The target is a helix-turn-helix conjugative transposon-like domain-containing protein from Companilactobacillus, and the sequence used here may represent a single domain of it. The binding site is a helical surface that mixes polar side chains, notably glutamines, with aromatic and aliphatic ones.

Target sequence: MNIKKDLFKAIKANDEDKILSCMQPLIFKAIKNKPINDQQDYYQELAIEIIKTSRRCPFYSGHKFESFLEKNNLLI

The binder is a nanobody (VHH) of 114 residues, with the starting sequence: QVQLVESGGGLVQAGGSLRLSCAASGSISSSSSVGWYRQAPGKQRELVAAIFGPDNINYADSVKGRFTLSRDNAKNTVYLQMNSLKPEDTAVYYCNVTGVRSYWGQGTQVTVSS

Residues are numbered sequentially along each chain, without an antibody numbering scheme, and belong to the binder unless marked as the target's. All structures and binding outcomes are in silico predictions from a model, not measurements. Each variant is compared with the parent sequence, the best design up to that point.

At the start, the serines of CDR1 lie along target D17, L20, S21, Q24 and Y43. In CDR2, F52 sits among target F28, I31, Q39, Q40 and Y43, while CDR3 reaches target Q40, Q44 and A47. The framework also contributes, with Y37 hydrogen bonding to target Q40 and L47 meeting target I36 and N37.

## Variant 1: positions 29 and 53

S29G is written here as S29->G, and together with G53->Y it is predicted to be neutral, so the parent stays. Glycine removes the CDR1 hydroxyl that bonds to target D17, but S31 takes up that partner. In CDR2, the tyrosine covers target Q24, P25 and F28, where glycine only grazed Q24. The added surface brings no net gain, although opposing effects could be cancelling.

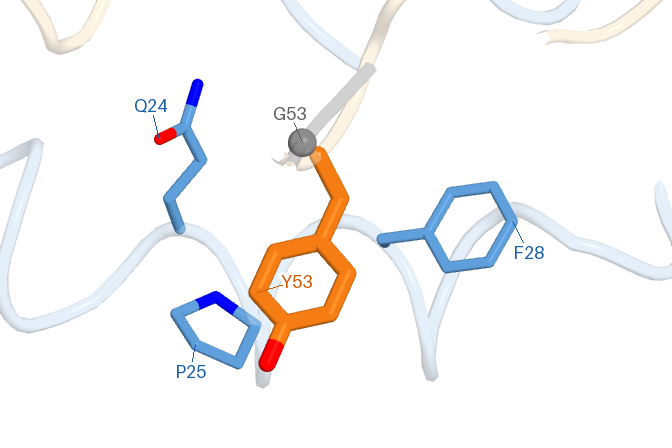
G53->Y is shown with target Q24, P25 and F28, with the old side chain in gray, the new in orange and target residues in blue. Only one of the repeated predictions is pictured each time, with dashes for its possible hydrogen bonds; some don't hold up in repeat predictions, and the text doesn't count them.

## Variant 2: positions 30 and 31

With S30->Y + S31->K, predicted binding is weaker, and the parent is retained. The backbone bond from position 30 to target Q24 disappears, though K31 and S32 now bond there. K31 gives up the serine's contacts with target L20 and Y43, and S29 loses its bond to target D17. Larger side chains seem to shift this stretch of CDR1 away from its partners.

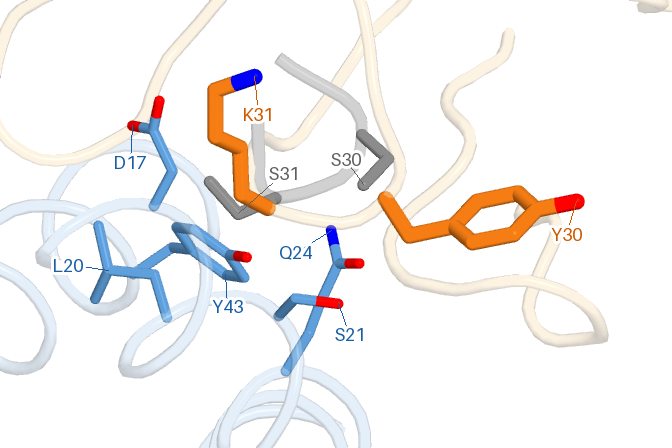
S30->Y + S31->K is shown with target D17, L20, S21, Q24 and Y43.

## Variant 3: positions 31 and 99

S31->G + G99->V makes the modelled interaction stronger and gives a new parent. G31 sheds the contacts with target L20 and S21 but keeps the backbone bond to target Y43. V99, in CDR3, remains peripheral. Elsewhere, the S32 backbone bonds to target Q24, and target Q40 trades N96 and T98 for S33 and A50. Glycine's flexibility may let CDR1 settle more closely, but neither mutation is tested alone.

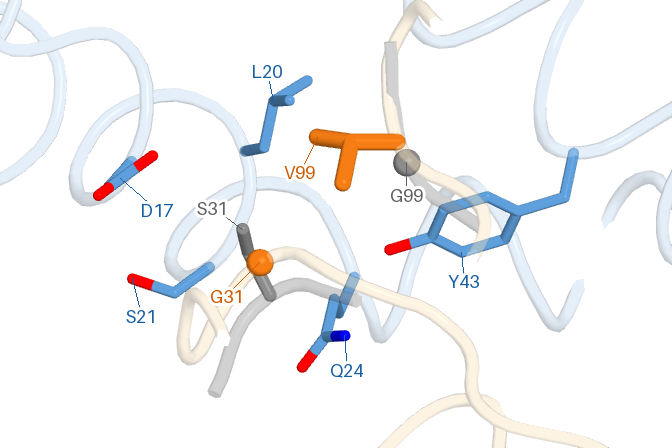
S31->G + G99->V is shown with target D17, L20, S21, Q24 and Y43.

## Variant 4: positions 32 and 56

For S32->T + N56->L, predicted binding is much weaker, and the variant is dropped. In the parent, the S32 backbone bonds to target Q24 and N56 rests against target F28. The variant cannot be placed reliably, so its contacts offer no explanation. A branched threonine might strain CDR1, but the leucine cannot be excluded.

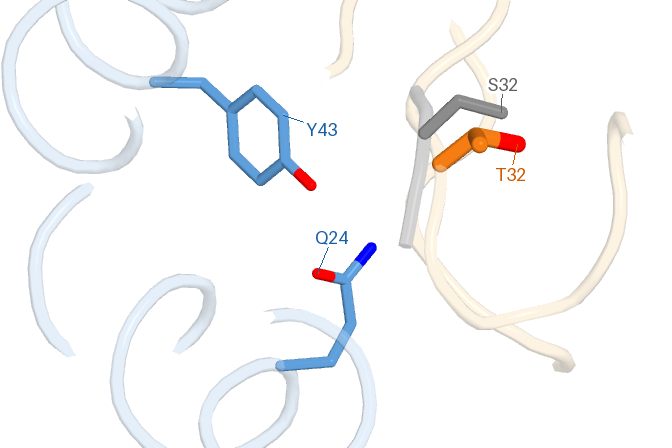
S32->T is shown with target Q24 and Y43.

## Variant 5: positions 29 and 59

S29->R + Y59->R is predicted to be strongly deleterious and is not kept. S29 hydrogen bonds to target D17, while Y59 of CDR2 only brushes target I36. Arginine could in principle pair with the aspartate, yet no dependable complex emerges. A nearby opposite charge is thus no guarantee of a gain.

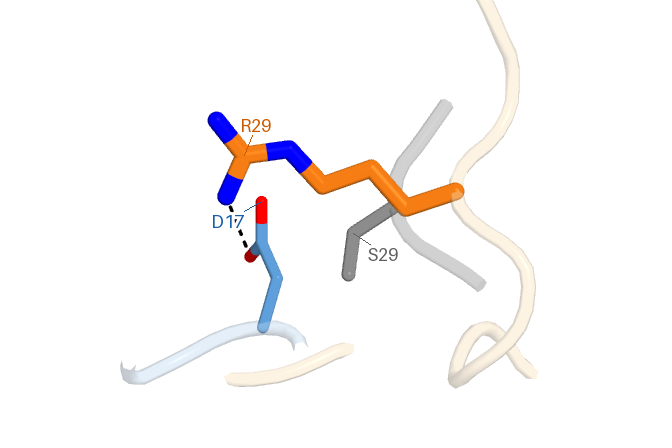
S29->R is shown with target D17.

## Variant 6: positions 33 and 100

Under S33->D + V100->Y, the modelled interaction gets far weaker, leaving the parent in place. S33 bonds to target Q40 and lies against target Y43, and V100 contacts target A47 and I48 while its backbone bonds to target Q44. The variant's binding mode is uncertain. Burying a carboxylate could be costly, as could fitting a large ring into the valine's place.

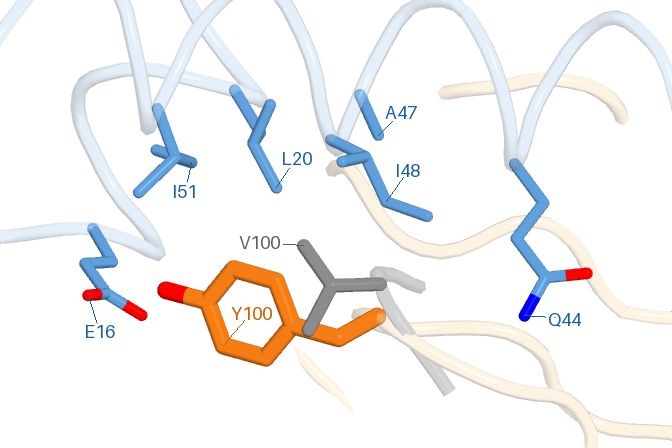
V100->Y is shown laid onto the parent's pose, with target E16, L20, Q44, A47, I48 and I51.

## Variant 7: positions 52 and 58

Predicted binding is far weaker with F52->H + N58->H, which is discarded. F52 normally nestles among target F28, I31 and Y43 and the adjoining glutamines, while N58 touches target F28 and bonds to target Q39. No trustworthy arrangement is found. Histidine keeps a ring at 52, but a smaller, more polar one that probably suits this hydrophobic patch less well.

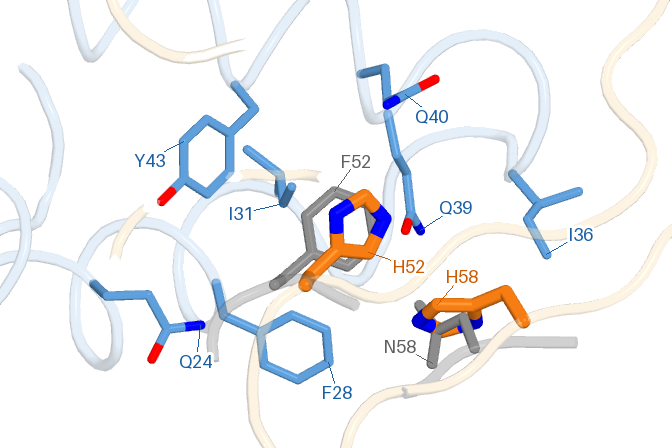
F52->H + N58->H is shown with target Q24, F28, I31, I36, Q39, Q40 and Y43.

## Variant 8: positions 52 and 58 again

F52->T + N58->H is predicted to be highly deleterious, and the parent stands. Again the complex is unresolved. Threonine is presumably too short to span the patch that phenylalanine covers, but because both variants carry H58, a disturbed bond to target Q39 could also contribute.

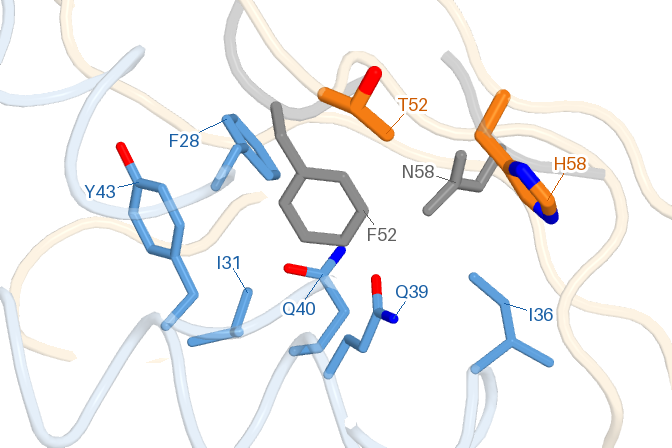
F52->T + N58->H is shown with target F28, I31, I36, Q39, Q40 and Y43.

## Variant 9: positions 98 and 102

With T98->V + S102->T in CDR3, predicted binding is stronger, and this variant becomes the parent. Valine replaces a hydroxyl with a methyl group and contacts target Q40 as well as Q44. T102 hydrogen bonds to target Q44, which serine scarcely reached, and N96 regains its bond to target Q40. These gains appear to outweigh the loss of the S33 backbone bond to target Q40 and of V100's contact with target A47. The pairing plausibly suits glutamine, which offers both a nonpolar stem and a polar tip.

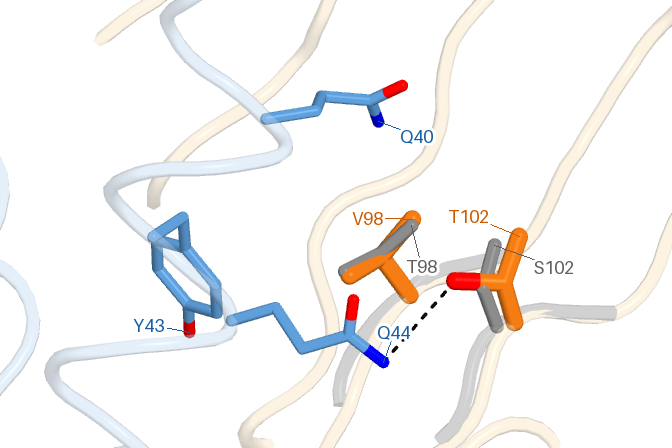
T98->V + S102->T is shown with target Q40, Y43 and Q44.

## Variant 10: positions 30 and 31

S30->G + G31->S makes the modelled interaction weaker and is set aside. The restored S31 bonds to target D17 and touches target L20. However, positions 30 and 32 lose their backbone bonds to target Q24, although F52 gains one. The path of the CDR1 backbone may matter more than added side-chain contacts.

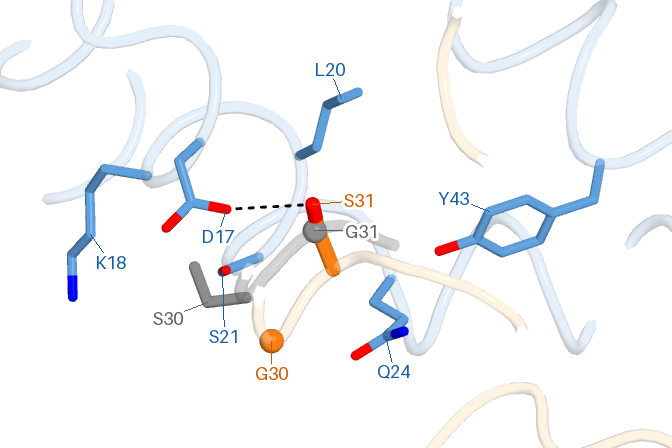
S30->G + G31->S is shown with target D17, K18, L20, S21, Q24 and Y43.

## Variant 11: positions 31 and 53

G31->K + G53->V is predicted to be severely deleterious, so the parent is unchanged. Lysine spreads over target D17, L20, S21 and Q24, and valine also meets target Q24. Yet S29 loses its bond to target D17, and S30 and S32 lose theirs to target Q24. Since the variant with tyrosine at 53 is neutral, displacement of CDR1 by the lysine is the likelier cause, though unproven.

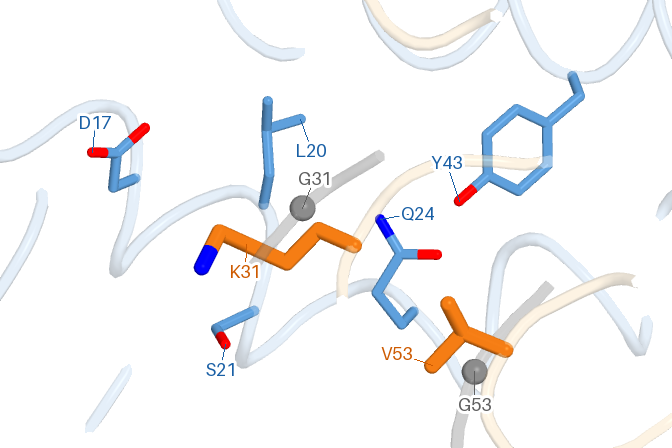
G31->K + G53->V is shown with target D17, L20, S21, Q24 and Y43.

## Variant 12: positions 56 and 99

For N56->D + V99->N, the modelled interaction gets stronger, and both mutations enter the parent. D56 lies against target F28 as asparagine did, and N99 stays at the fringe of target L20, Q44 and A47. The contacts at these positions do not explain the gain. It may be indirect, since V100 now also reaches target A47 and I51, and S29 sits more snugly against target D17.

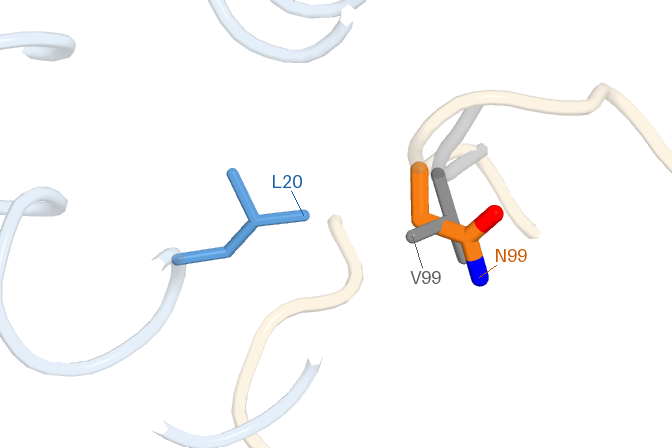
V99->N is shown with target L20.

## Variant 13: positions 56 and 58

D56->M + N58->Q leaves predicted binding essentially unchanged and is not adopted. Methionine extends from target F28 to Q24 and P25. Glutamine preserves the bond to target Q39, reaches target I36 and bonds to the backbone of target K32, while R101 loses its backbone bond to target Q44. This side of CDR2 appears to accept longer side chains without profiting from them.

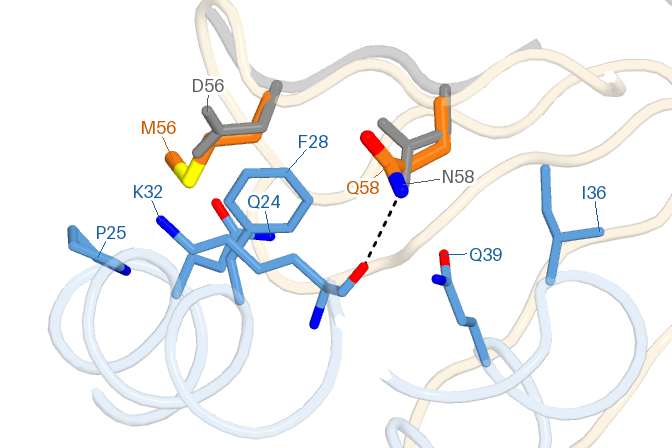
D56->M + N58->Q is shown with target Q24, P25, F28, K32, I36 and Q39.

## Variant 14: positions 52 and 59

With F52->Q + Y59->M, predicted binding is weaker, and the parent is kept. Glutamine still touches target F28 and bonds to target Q39, but abandons target I31, Q40 and Y43. Y37 and A50 also lose hold of target Q40, and a new salt bridge from D56 to target K32 does not compensate. Position 59 remains marginal, so the missing phenyl ring is the more probable cause.

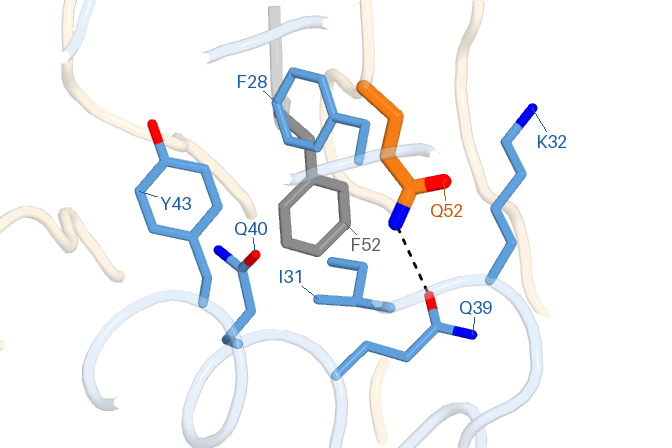
F52->Q is shown with target F28, I31, K32, Q39, Q40 and Y43.

## Variant 15: positions 98 and 100

The modelled interaction becomes much weaker with V98->G + V100->P, which goes no further. No reliable placement is obtained. Glycine removes the side chain that covers target Q40 and Q44. Proline lacks an amide hydrogen and restricts the backbone, which could disturb both the bond to target Q44 and the fit against target A47, I48 and I51.

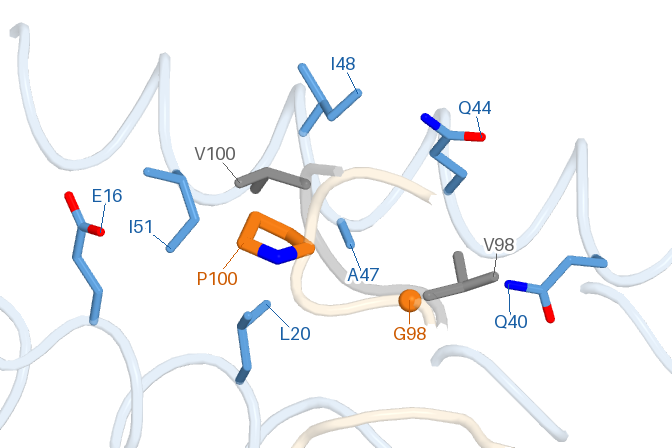
V98->G + V100->P is shown with target E16, L20, Q40, Q44, A47, I48 and I51.

## Variant 16: positions 31 and 35

G31->L + G35->S is predicted to be markedly deleterious and is rejected. In the parent, G31 bonds through its backbone to target Y43, and G35 lies just within reach of target Q40. The variant's geometry is too uncertain to interpret, although crowding where either glycine sat is plausible.

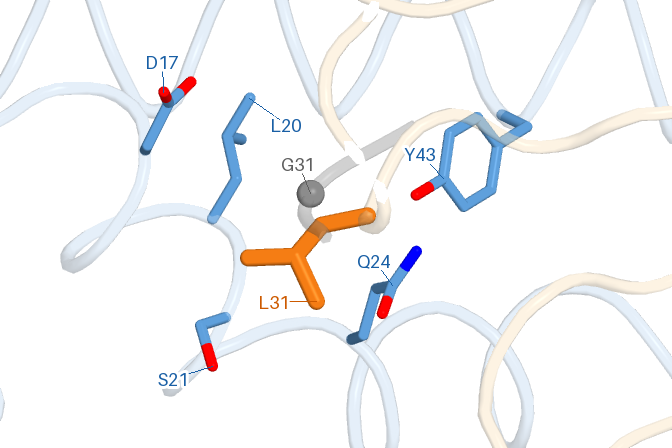
G31->L is shown with target D17, L20, S21, Q24 and Y43.

## Variant 17: positions 34 and 100

V34->Y + V100->M is predicted to be neutral, and the parent carries on. Position 34 in CDR1 hardly meets target Q40 with either side chain. Methionine keeps the backbone bond to target Q44 and the contacts with target I48 and I51, though not A47. G31 gains a backbone bond to target D17 as R101 loses one to target Q44. A flexible hydrophobic residue thus seems an adequate substitute at 100.

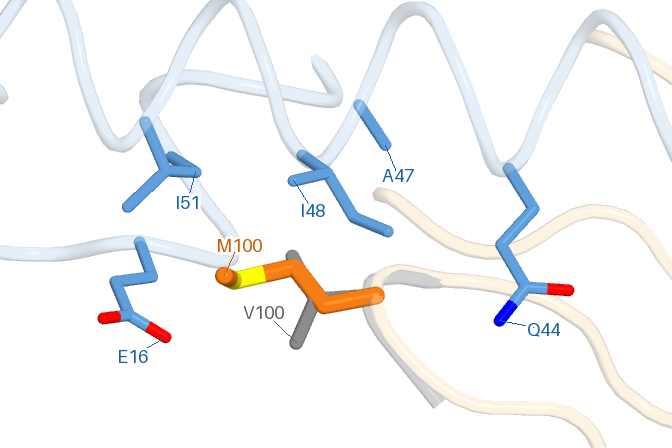
V100->M is shown with target E16, Q44, A47, I48 and I51.

## Variant 18: positions 31 and 33

Predicted binding is much weaker for G31->S + S33->P, and the parent remains. S31 touches target S21 and Q24 but lacks the backbone bond to target Y43. P33 still lies against target Y43 but has no hydroxyl for target Q40. The bonds from S29 to target D17 and from S30 to target Q24 also vanish, suggesting that the stiffer loop sits differently.

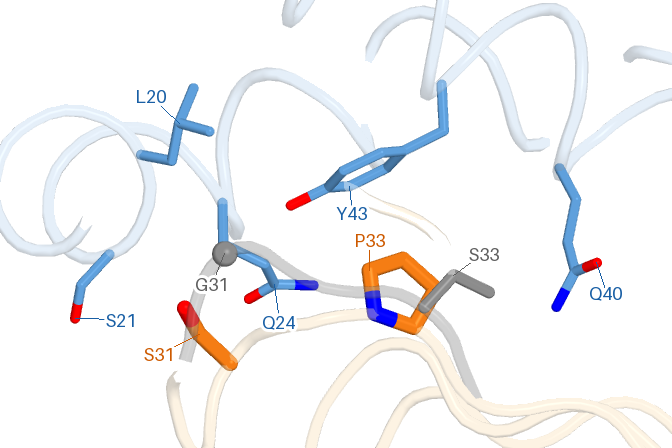
G31->S + S33->P is shown with the parent laid onto the variant's pose, beside target L20, S21, Q24, Q40 and Y43.

## The final design and the target's preferences

The best design overall is variant 12, which differs from the start by S31->G + N56->D + T98->V + G99->N + S102->T. Its interface is modelled with confidence, and its predicted binding is far stronger than that of the starting nanobody.

Final sequence: QVQLVESGGGLVQAGGSLRLSCAASGSISSGSSVGWYRQAPGKQRELVAAIFGPDDINYADSVKGRFTLSRDNAKNTVYLQMNSLKPEDTAVYYCNVVNVRTYWGQGTQVTVSS

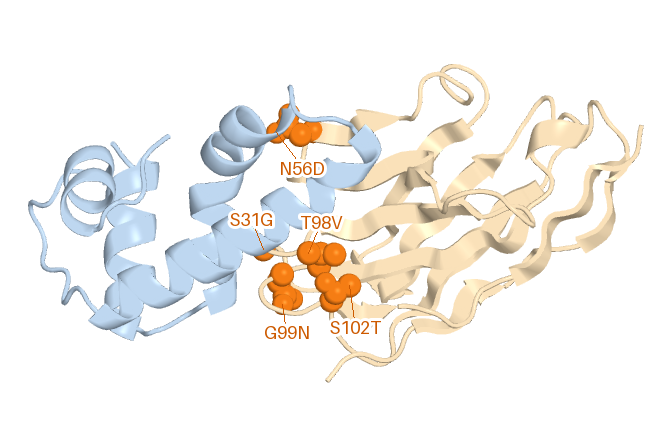
The final complex is shown with the target in pale blue, the binder in pale orange and the side chains that differ from the start as orange spheres.

Because the mutations come in pairs, preferences at single positions are inferences. The predictions favor a compact CDR1, with serine at 29, 30 and 33 and glycine at 31, hydrogen bonding to target D17, Q24, Q40 and Y43. In CDR2 they favor phenylalanine at 52 against target F28, I31 and Y43, with an amide at 58 for target Q39. Target Q40 and Q44 are best served by a mixture of hydrogen-bonding groups from Y37, N96 and T102 and a small nonpolar side chain at 98. Position 100 suits valine or methionine against target I48 and I51, while framework L47 stays against target I36 and N37 throughout the retained designs.

The predictions argue against bulky residues at 29 to 31, aspartate or proline at 33, polar replacements for F52, and tyrosine or proline at 100. Extra contact from positions 53, 56 and 58 brings no predicted gain, so it is a poor reason to disturb the CDR1 backbone or the network around the target's glutamines.